Designing a minibinder for a phage major tail protein

A phenylalanine on a surface loop sits at the heart of this binding site, with a helix and a tryptophan to one side and more polar loops to the other. It belongs to the major tail protein from Azeevirinae, the target of a 63-residue helical minibinder. All structures and binding outcomes here are computed rather than measured.

Target sequence: MTTSPRYTAAEAAYVNSRSGETTPVHWGVLDNETGLFAPFGSPSRDLAEYAAERIAANPNAGWTFVEPVDLVTEEPAAPRFEWTGADYLESGGYRSTGYGAVDHKLGRFFPFSDDPSDPDGSAFTADVAANPHKYAFATDYTITK

Starting binder: SKLTKKEIKFVKKMAEMSFKDEKYIDITIKFVEGPGDLEKVVKDEEIRNAINNFIALLKDELQ

Predicted complex (target, then binder):
Amino acid sequence: MTTSPRYTAAEAAYVNSRSGETTPVHWGVLDNETGLFAPFGSPSRDLAEYAAERIAANPNAGWTFVEPVDLVTEEPAAPRFEWTGADYLESGGYRSTGYGAVDHKLGRFFPFSDDPSDPDGSAFTADVAANPHKYAFATDYTITK
Amino acid sequence: SKLTKKEIKFVKKMAEMSFKDEKYIDITIKFVEGPGDLEKVVKDEEIRNAINNFIALLKDELQ
């Protein structure tokens, strides 16, 4: 369950109503309640975050909001260790398919089970991250979905 | 109301983070210092919207 502040820094474009041209995608402030976007030129993310705080503190200060297009939704950074499916080469020389932990930094896949929703998958992945030397891994693998 | 030297330096620093063209920085300073009709000076809606929000932001900060 996520709760987010009403005003956040976000990247979007909008249509210039005078020229009909779409701006480049750039940082500004999104009003998450209305879906409207406050532009500030081409600010850094940090400036947009500061502006979001000031808008939240004084929402009636005469801000200009526009309808955005191409709103960029922030994706979380991928974690180094992740529960995923893979096709991989077993130590015996056979290819297998299963679920386990991948180490995205070192390119290692730690097989665990055949169940994509294994209730122990999160705990296994956390233990691999903390204690990678406890577990066998494959280096020849291909992530499946 | 005239801005102090320190306040002008702050306004320039903030505006330079978003505008490359010095004329828009100068326009921003002018309209933070006093009233005017921004539509008569800046015709481009994109630039005008950004300057207006910068003016609001800077006036809020300088109070």

The binder's third helix supplies most of the starting interface, running from the target's Asn16 and Ser17, across Phe40, to Arg54 and Trp63. Its first helix rests against the target's Leu47 and Tyr50. Each variant is made from, and compared with, the best design so far, called the baseline.

1. Problem: How is F54L expected to bind relative to the starting design? Solution: Likely better. In the third helix, binder Phe54 rests against target Phe40 and Leu47, which the smaller leucine only grazes. Binder Asn49 gains a hydrogen bond to target Tyr14, while binder Met14 leaves target Leu47. Less bulk may let the helix settle more comfortably. F54L joins the baseline.

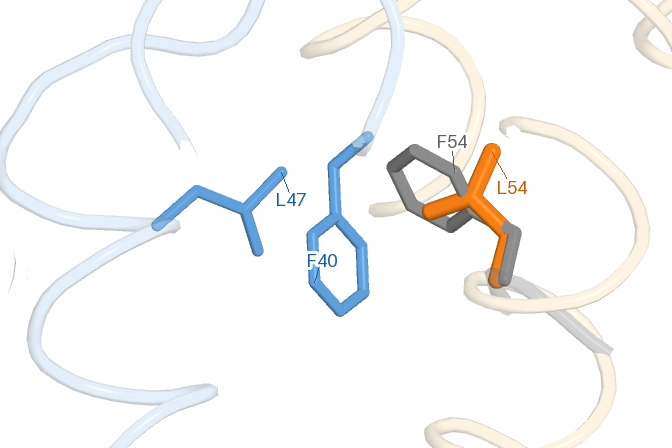
F54L beside target Phe40 and Leu47, with the old side chain gray, the new one orange and target residues blue. Only one of the repeated predictions is pictured each time, with dashes for its possible hydrogen bonds; the text counts only contacts that most of the models share.

2. Problem: What is the net effect of N53Q? Solution: A large predicted loss in binding. Binder Asn53, midway along the third helix, hydrogen-bonds to the backbone of target Pro39 and Thr64 and nestles against Phe40 and Thr64. With glutamine, the binder cannot be placed reliably. The extra methylene probably pushes the amide past its backbone partners.

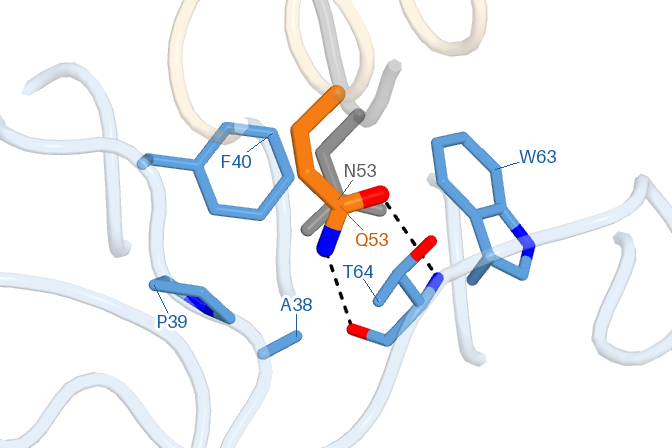
N53Q with target Ala38, Pro39, Phe40, Trp63 and Thr64.

3. Problem: Does L57D weaken the binder? Solution: Yes, predicted binding is far weaker. One turn further along, binder Leu57 lies among target Phe40, Tyr50, Ala51, Arg54 and Trp63. The aspartate variant has no dependable binding mode, plausibly because burying a charge in this largely hydrophobic pocket is costly.

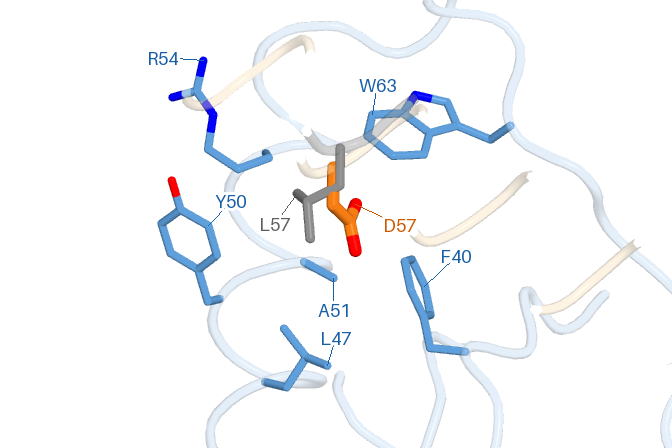
L57D laid onto the earlier design's pose, among target Phe40, Leu47, Tyr50, Ala51, Arg54 and Trp63.

4. Problem: Does E39W help, hurt or do neither? Solution: It is predicted to be neutral. Glu39, in a binder loop, only brushes target Arg18, and tryptophan finds no lasting partner. Elsewhere, binder Ser18 and Asn52 gain hydrogen bonds while Asn49 loses its bond to target Tyr14. The position seems peripheral, and the baseline stays.

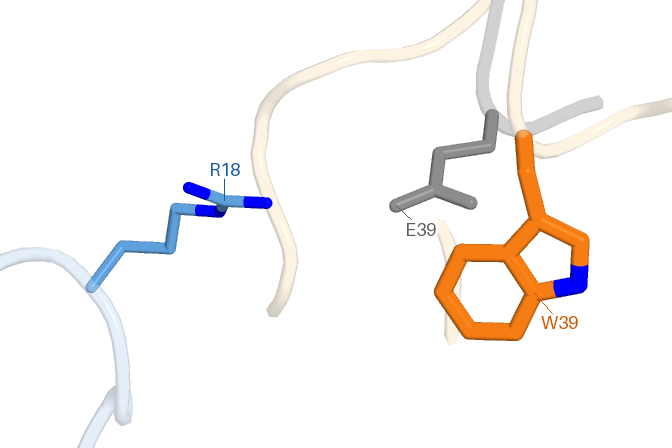
E39W with target Arg18.

5. Problem: Is M17T/N52Q better, worse or a tie? Solution: A predicted tie. In the binder's first helix, Thr17 touches target Leu47 as methionine does. In the third, Gln52 hydrogen-bonds to target Thr64, which asparagine hardly reaches. The added bond brings the pair no evident advantage, and neither mutation is kept.

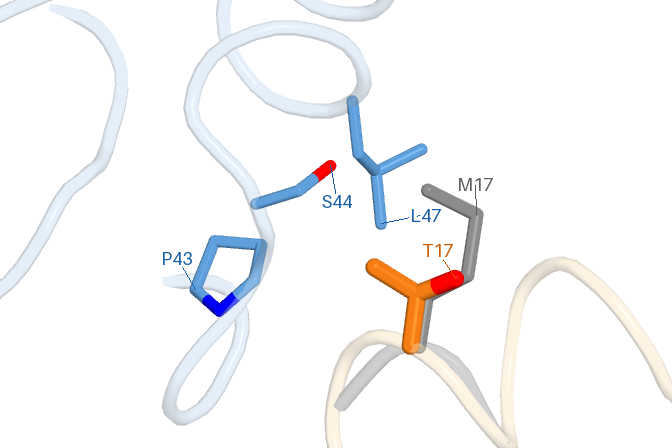
M17T with target Pro43, Ser44 and Leu47.

6. Problem: How should A56E compare with the baseline? Solution: Binding is expected to be comparable. Binder Ala56 leans on target Trp63. Glutamate keeps that contact and also reaches target Gly62, hydrogen-bonding to its backbone. The cost of stripping water from a carboxylate may cancel the benefit. Alanine stays.

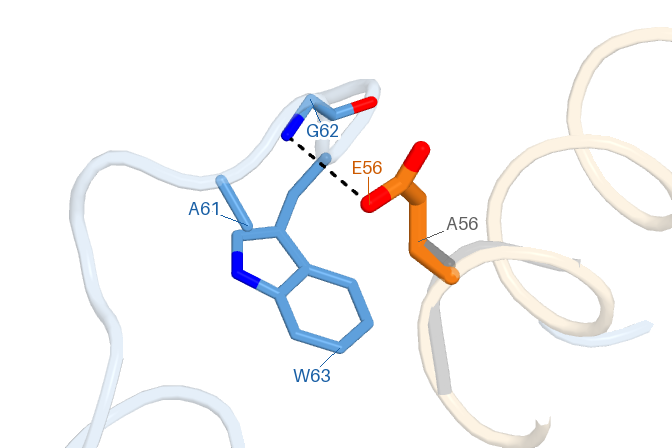
A56E with target Ala61, Gly62 and Trp63.

7. Problem: What does S18R do to binding overall? Solution: It gives a predicted net loss. Ser18, in the binder's first helix, hydrogen-bonds to the backbone of target Phe40. Arginine instead bonds to and lies against target Gly41, while binder Asn52 gains a bond to target Thr64. A small side chain may fit better this close to the target's backbone.

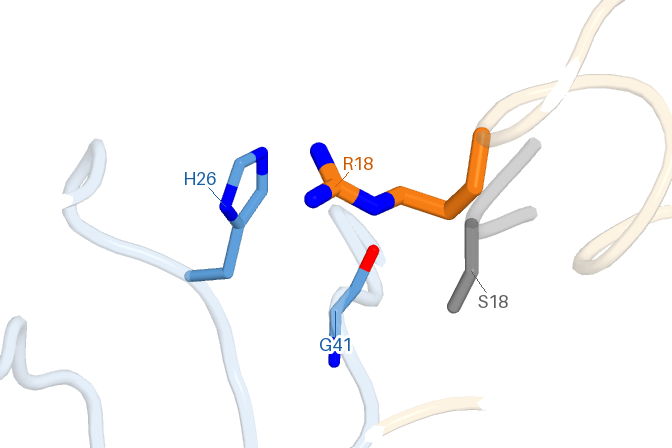
S18R with target His26 and Gly41, the old binder laid onto the new pose.

8. Problem: Is D44M/D60K a weaker binder? Solution: Yes, much weaker in the prediction, with no trustworthy placement. The binder's loop residue Asp44 merely skims target Asn16, whereas its Asp60 forms a salt bridge with target Arg54 and a hydrogen bond with Asn58. Lysine could repel that arginine, but either mutation might be responsible.

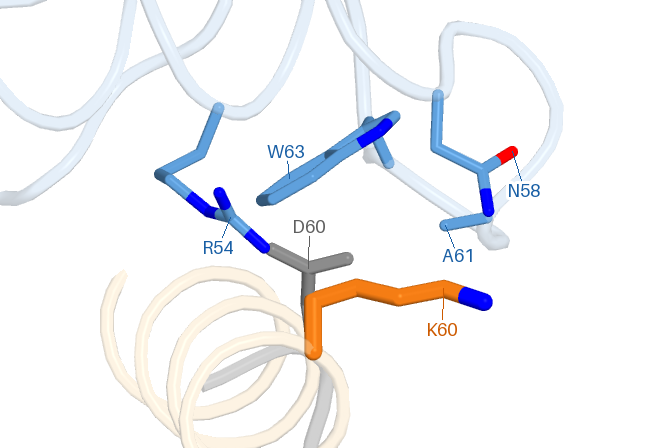
D60K with target Arg54, Asn58, Ala61 and Trp63.

9. Problem: Is A50T helpful, harmful or neutral? Solution: It is predicted to help. Both alanine and threonine at this third-helix position sit against target Phe40, and binder Met17 gains a contact with target Asp46. The larger, branched side chain may fill the space beside the ring more snugly. The baseline becomes A50T/F54L.

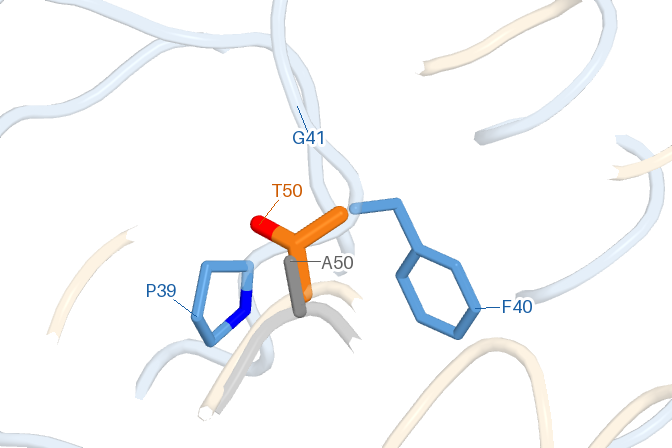
A50T with target Pro39, Phe40 and Gly41.

10. Problem: Does S18I/N53D come out better, worse or level? Solution: Far worse in predicted binding, and the complex is too uncertain to read. Isoleucine lacks the hydroxyl that binder Ser18 offers the backbone of target Phe40. Aspartate keeps the shape of binder Asn53, but its side chain cannot donate a hydrogen bond. Either change could matter.

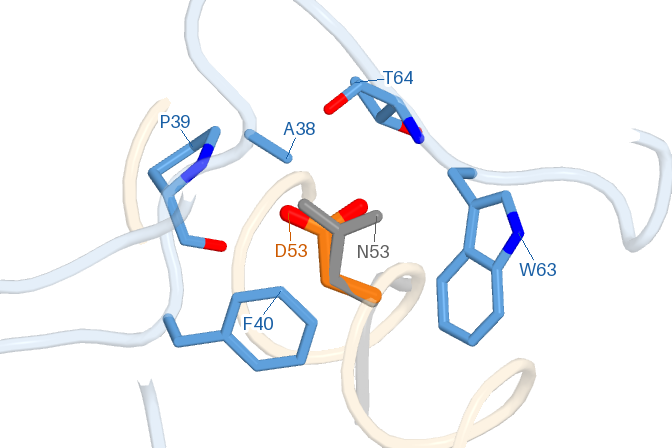
N53D laid onto the earlier design's pose, with target Ala38, Pro39, Phe40, Trp63 and Thr64.

11. Problem: What is the expected outcome of E46K? Solution: Binding is likely impaired. Binder Glu46, near the start of the third helix, touches target Thr23, and lysine touches Tyr14 and Pro24 as well. The wider contact does not explain the loss.

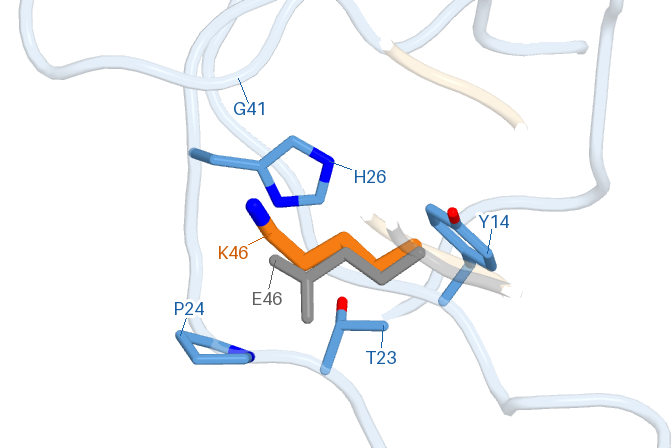
E46K with target Tyr14, Thr23, Pro24, His26 and Gly41.

12. Problem: What net change does N53S bring? Solution: A large drop in computed binding. Serine keeps the binder's bond to the target's Pro39 backbone and its contact with Phe40, but neither bonds to nor touches Thr64. It appears too short to span the gap that asparagine bridges.

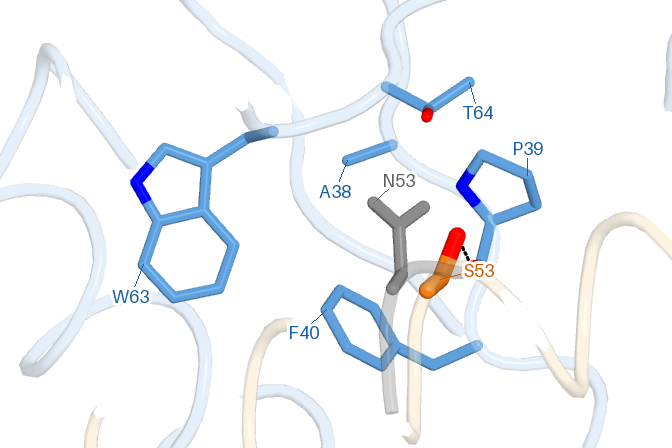
N53S with target Ala38, Pro39, Phe40, Trp63 and Thr64.

13. Problem: Does N53H/D60Y make binding weaker? Solution: Yes, far weaker as modelled, and no convincing complex emerges. Histidine puts a ring where binder Asn53 meets the target's backbone, and tyrosine removes the charge that pairs binder Asp60 with target Arg54. Their effects cannot be separated.

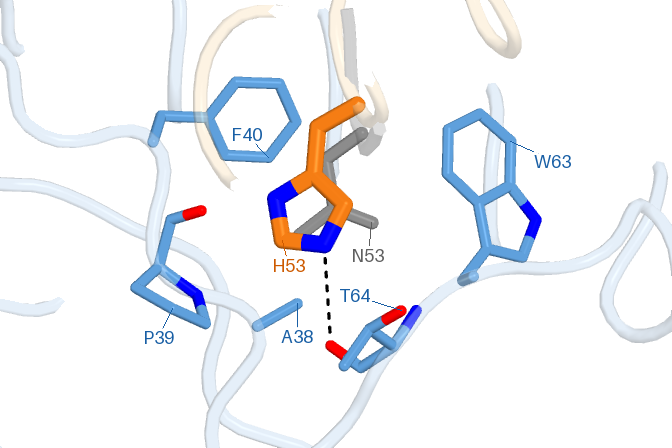
N53H with target Ala38, Pro39, Phe40, Trp63 and Thr64.

14. Problem: Does N53M/E61W help, hurt or leave binding alone? Solution: It is predicted to hurt. Binder Met53 contacts target Ala38, Pro39, Phe40, Trp63 and Thr64 but lacks asparagine's hydrogen bonds. Binder Trp61 only grazes target Tyr50, giving up glutamate's hydrogen bond there and its salt bridge to Arg54. Binder Asn49 also leaves target Thr64. Hydrophobic contact seemingly fails to repay the combined polar losses.

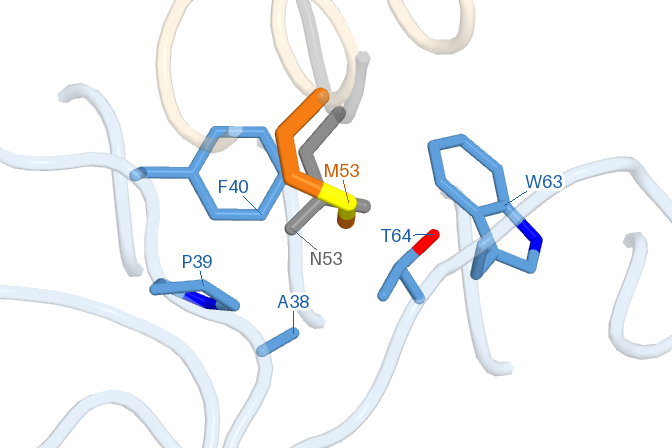
N53M with target Ala38, Pro39, Phe40, Trp63 and Thr64.

15. Problem: Is E16G/N52K better, worse or tied? Solution: Predicted binding is better. Neither Glu16 nor Gly16 in the binder's first helix holds a target contact, and binder Lys52, like asparagine, scarcely reaches target Thor64. Binder Met17 loses touch with target Asp46. These contacts do not explain the gain, and neither mutation can claim it alone. Both enter the baseline.

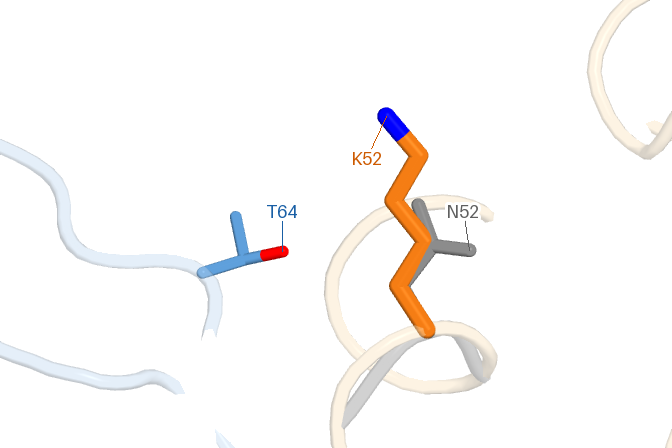
N52K with target Thr64.

16. Problem: How is D44Q expected to fare against the baseline? Solution: Binding is likely to be severely impaired. Binder Asp44 has no persistent target contact in this baseline, yet glutamine leaves the binder's placement unresolved. Aspartate just before a helix often caps it, so the cause may lie in the binder's own fold. The D44M/D60K loss therefore cannot be pinned on D60K.

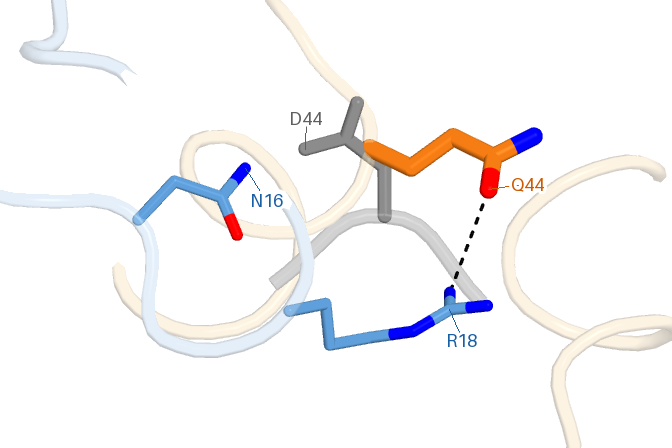
D44Q with target Asn16 and Arg18.

17. Problem: What is the overall effect of E45R? Solution: A large predicted loss. Binder Glu45 lies against target Asn16 and Ser17, hydrogen-bonding to the serine's backbone and side chain. Arginine keeps only the side-chain bond, and binder Glu61 loses its salt bridge to target Arg54. A positive charge may also be unwelcome near target Arg18.

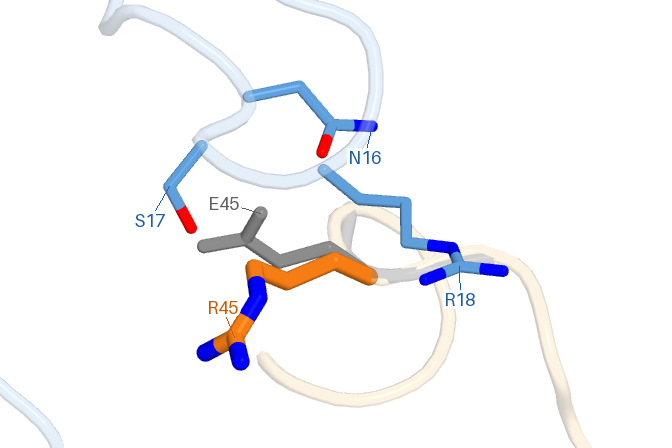
E45R with target Asn16, Ser17 and Arg18.

18. Problem: Does E46N weaken binding? Solution: Yes, greatly, according to the prediction. Binder Asn46 trades glutamate's contact with target Thr23 for contacts with Tyr14 and Thr64, including a hydrogen bond to Tyr14. Like E46K, it removes a negative charge that may stabilize the start of the helix, though charge alone cannot explain why lysine costs less.

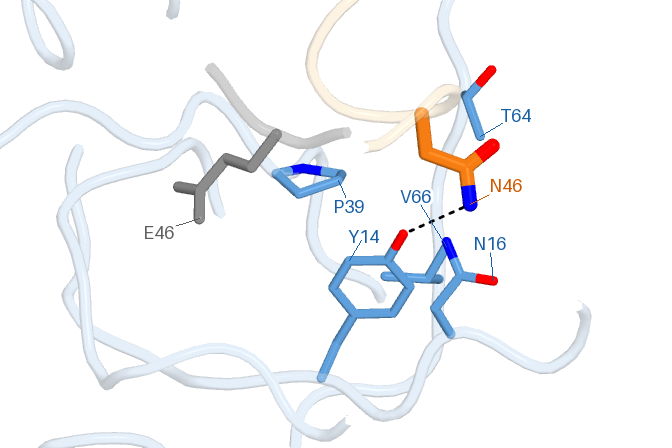
E46N with target Tyr14, Asn16, Pro39, Thr64 and Val66, the old binder laid onto the new pose.

The best design overall is E16G/A50T/N52K/F54L. It is predicted to bind far better than the start, and its interface is modelled with confidence.

Final binder: SKLTKKEIKFVKKMAGMSFKDEKYIDITIKFVEGPGDLEKVVKDEEIRNTIKNLIALLKDELQ

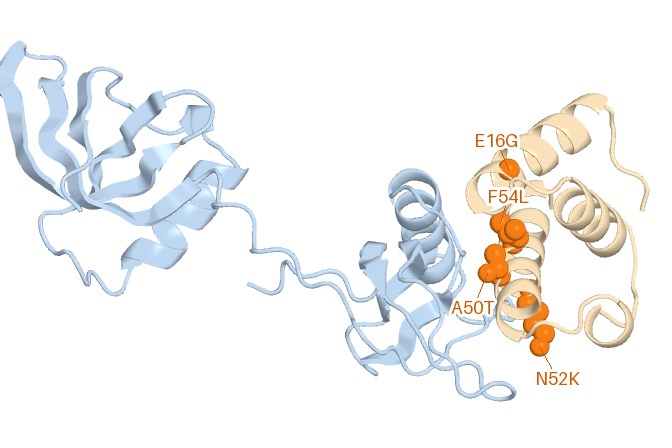
The final complex, with the target pale blue, the binder pale orange and side chains that differ from the start as orange spheres.

What does this target want? The predictions favor a helix laid across target Phe40, with binder Asn53 bridging the backbone of target Pro39 and Thr64, and a hydrophobic binder Leu57 in the neighboring pocket. Nearby on the binder, they prefer threonine to alanine at 50 and leucine to phenylalanine at 54. Small, polar Ser18 suits the first helix, and Gly16 with Lys52 is favored as a pair, for unclear reasons.

The favored design also has acidic residues at both ends of the third helix. At one end, binder Asp44, Glu45 and Glu46 each outperform the replacements tried. At the other, binder Asp60 and Glu61 pair with target Arg54, though neither is tested alone. The predictions argue against replacing binder Asn53, burying a charge at 57, putting a long side chain at 18, or assuming that extra contacts mean tighter binding.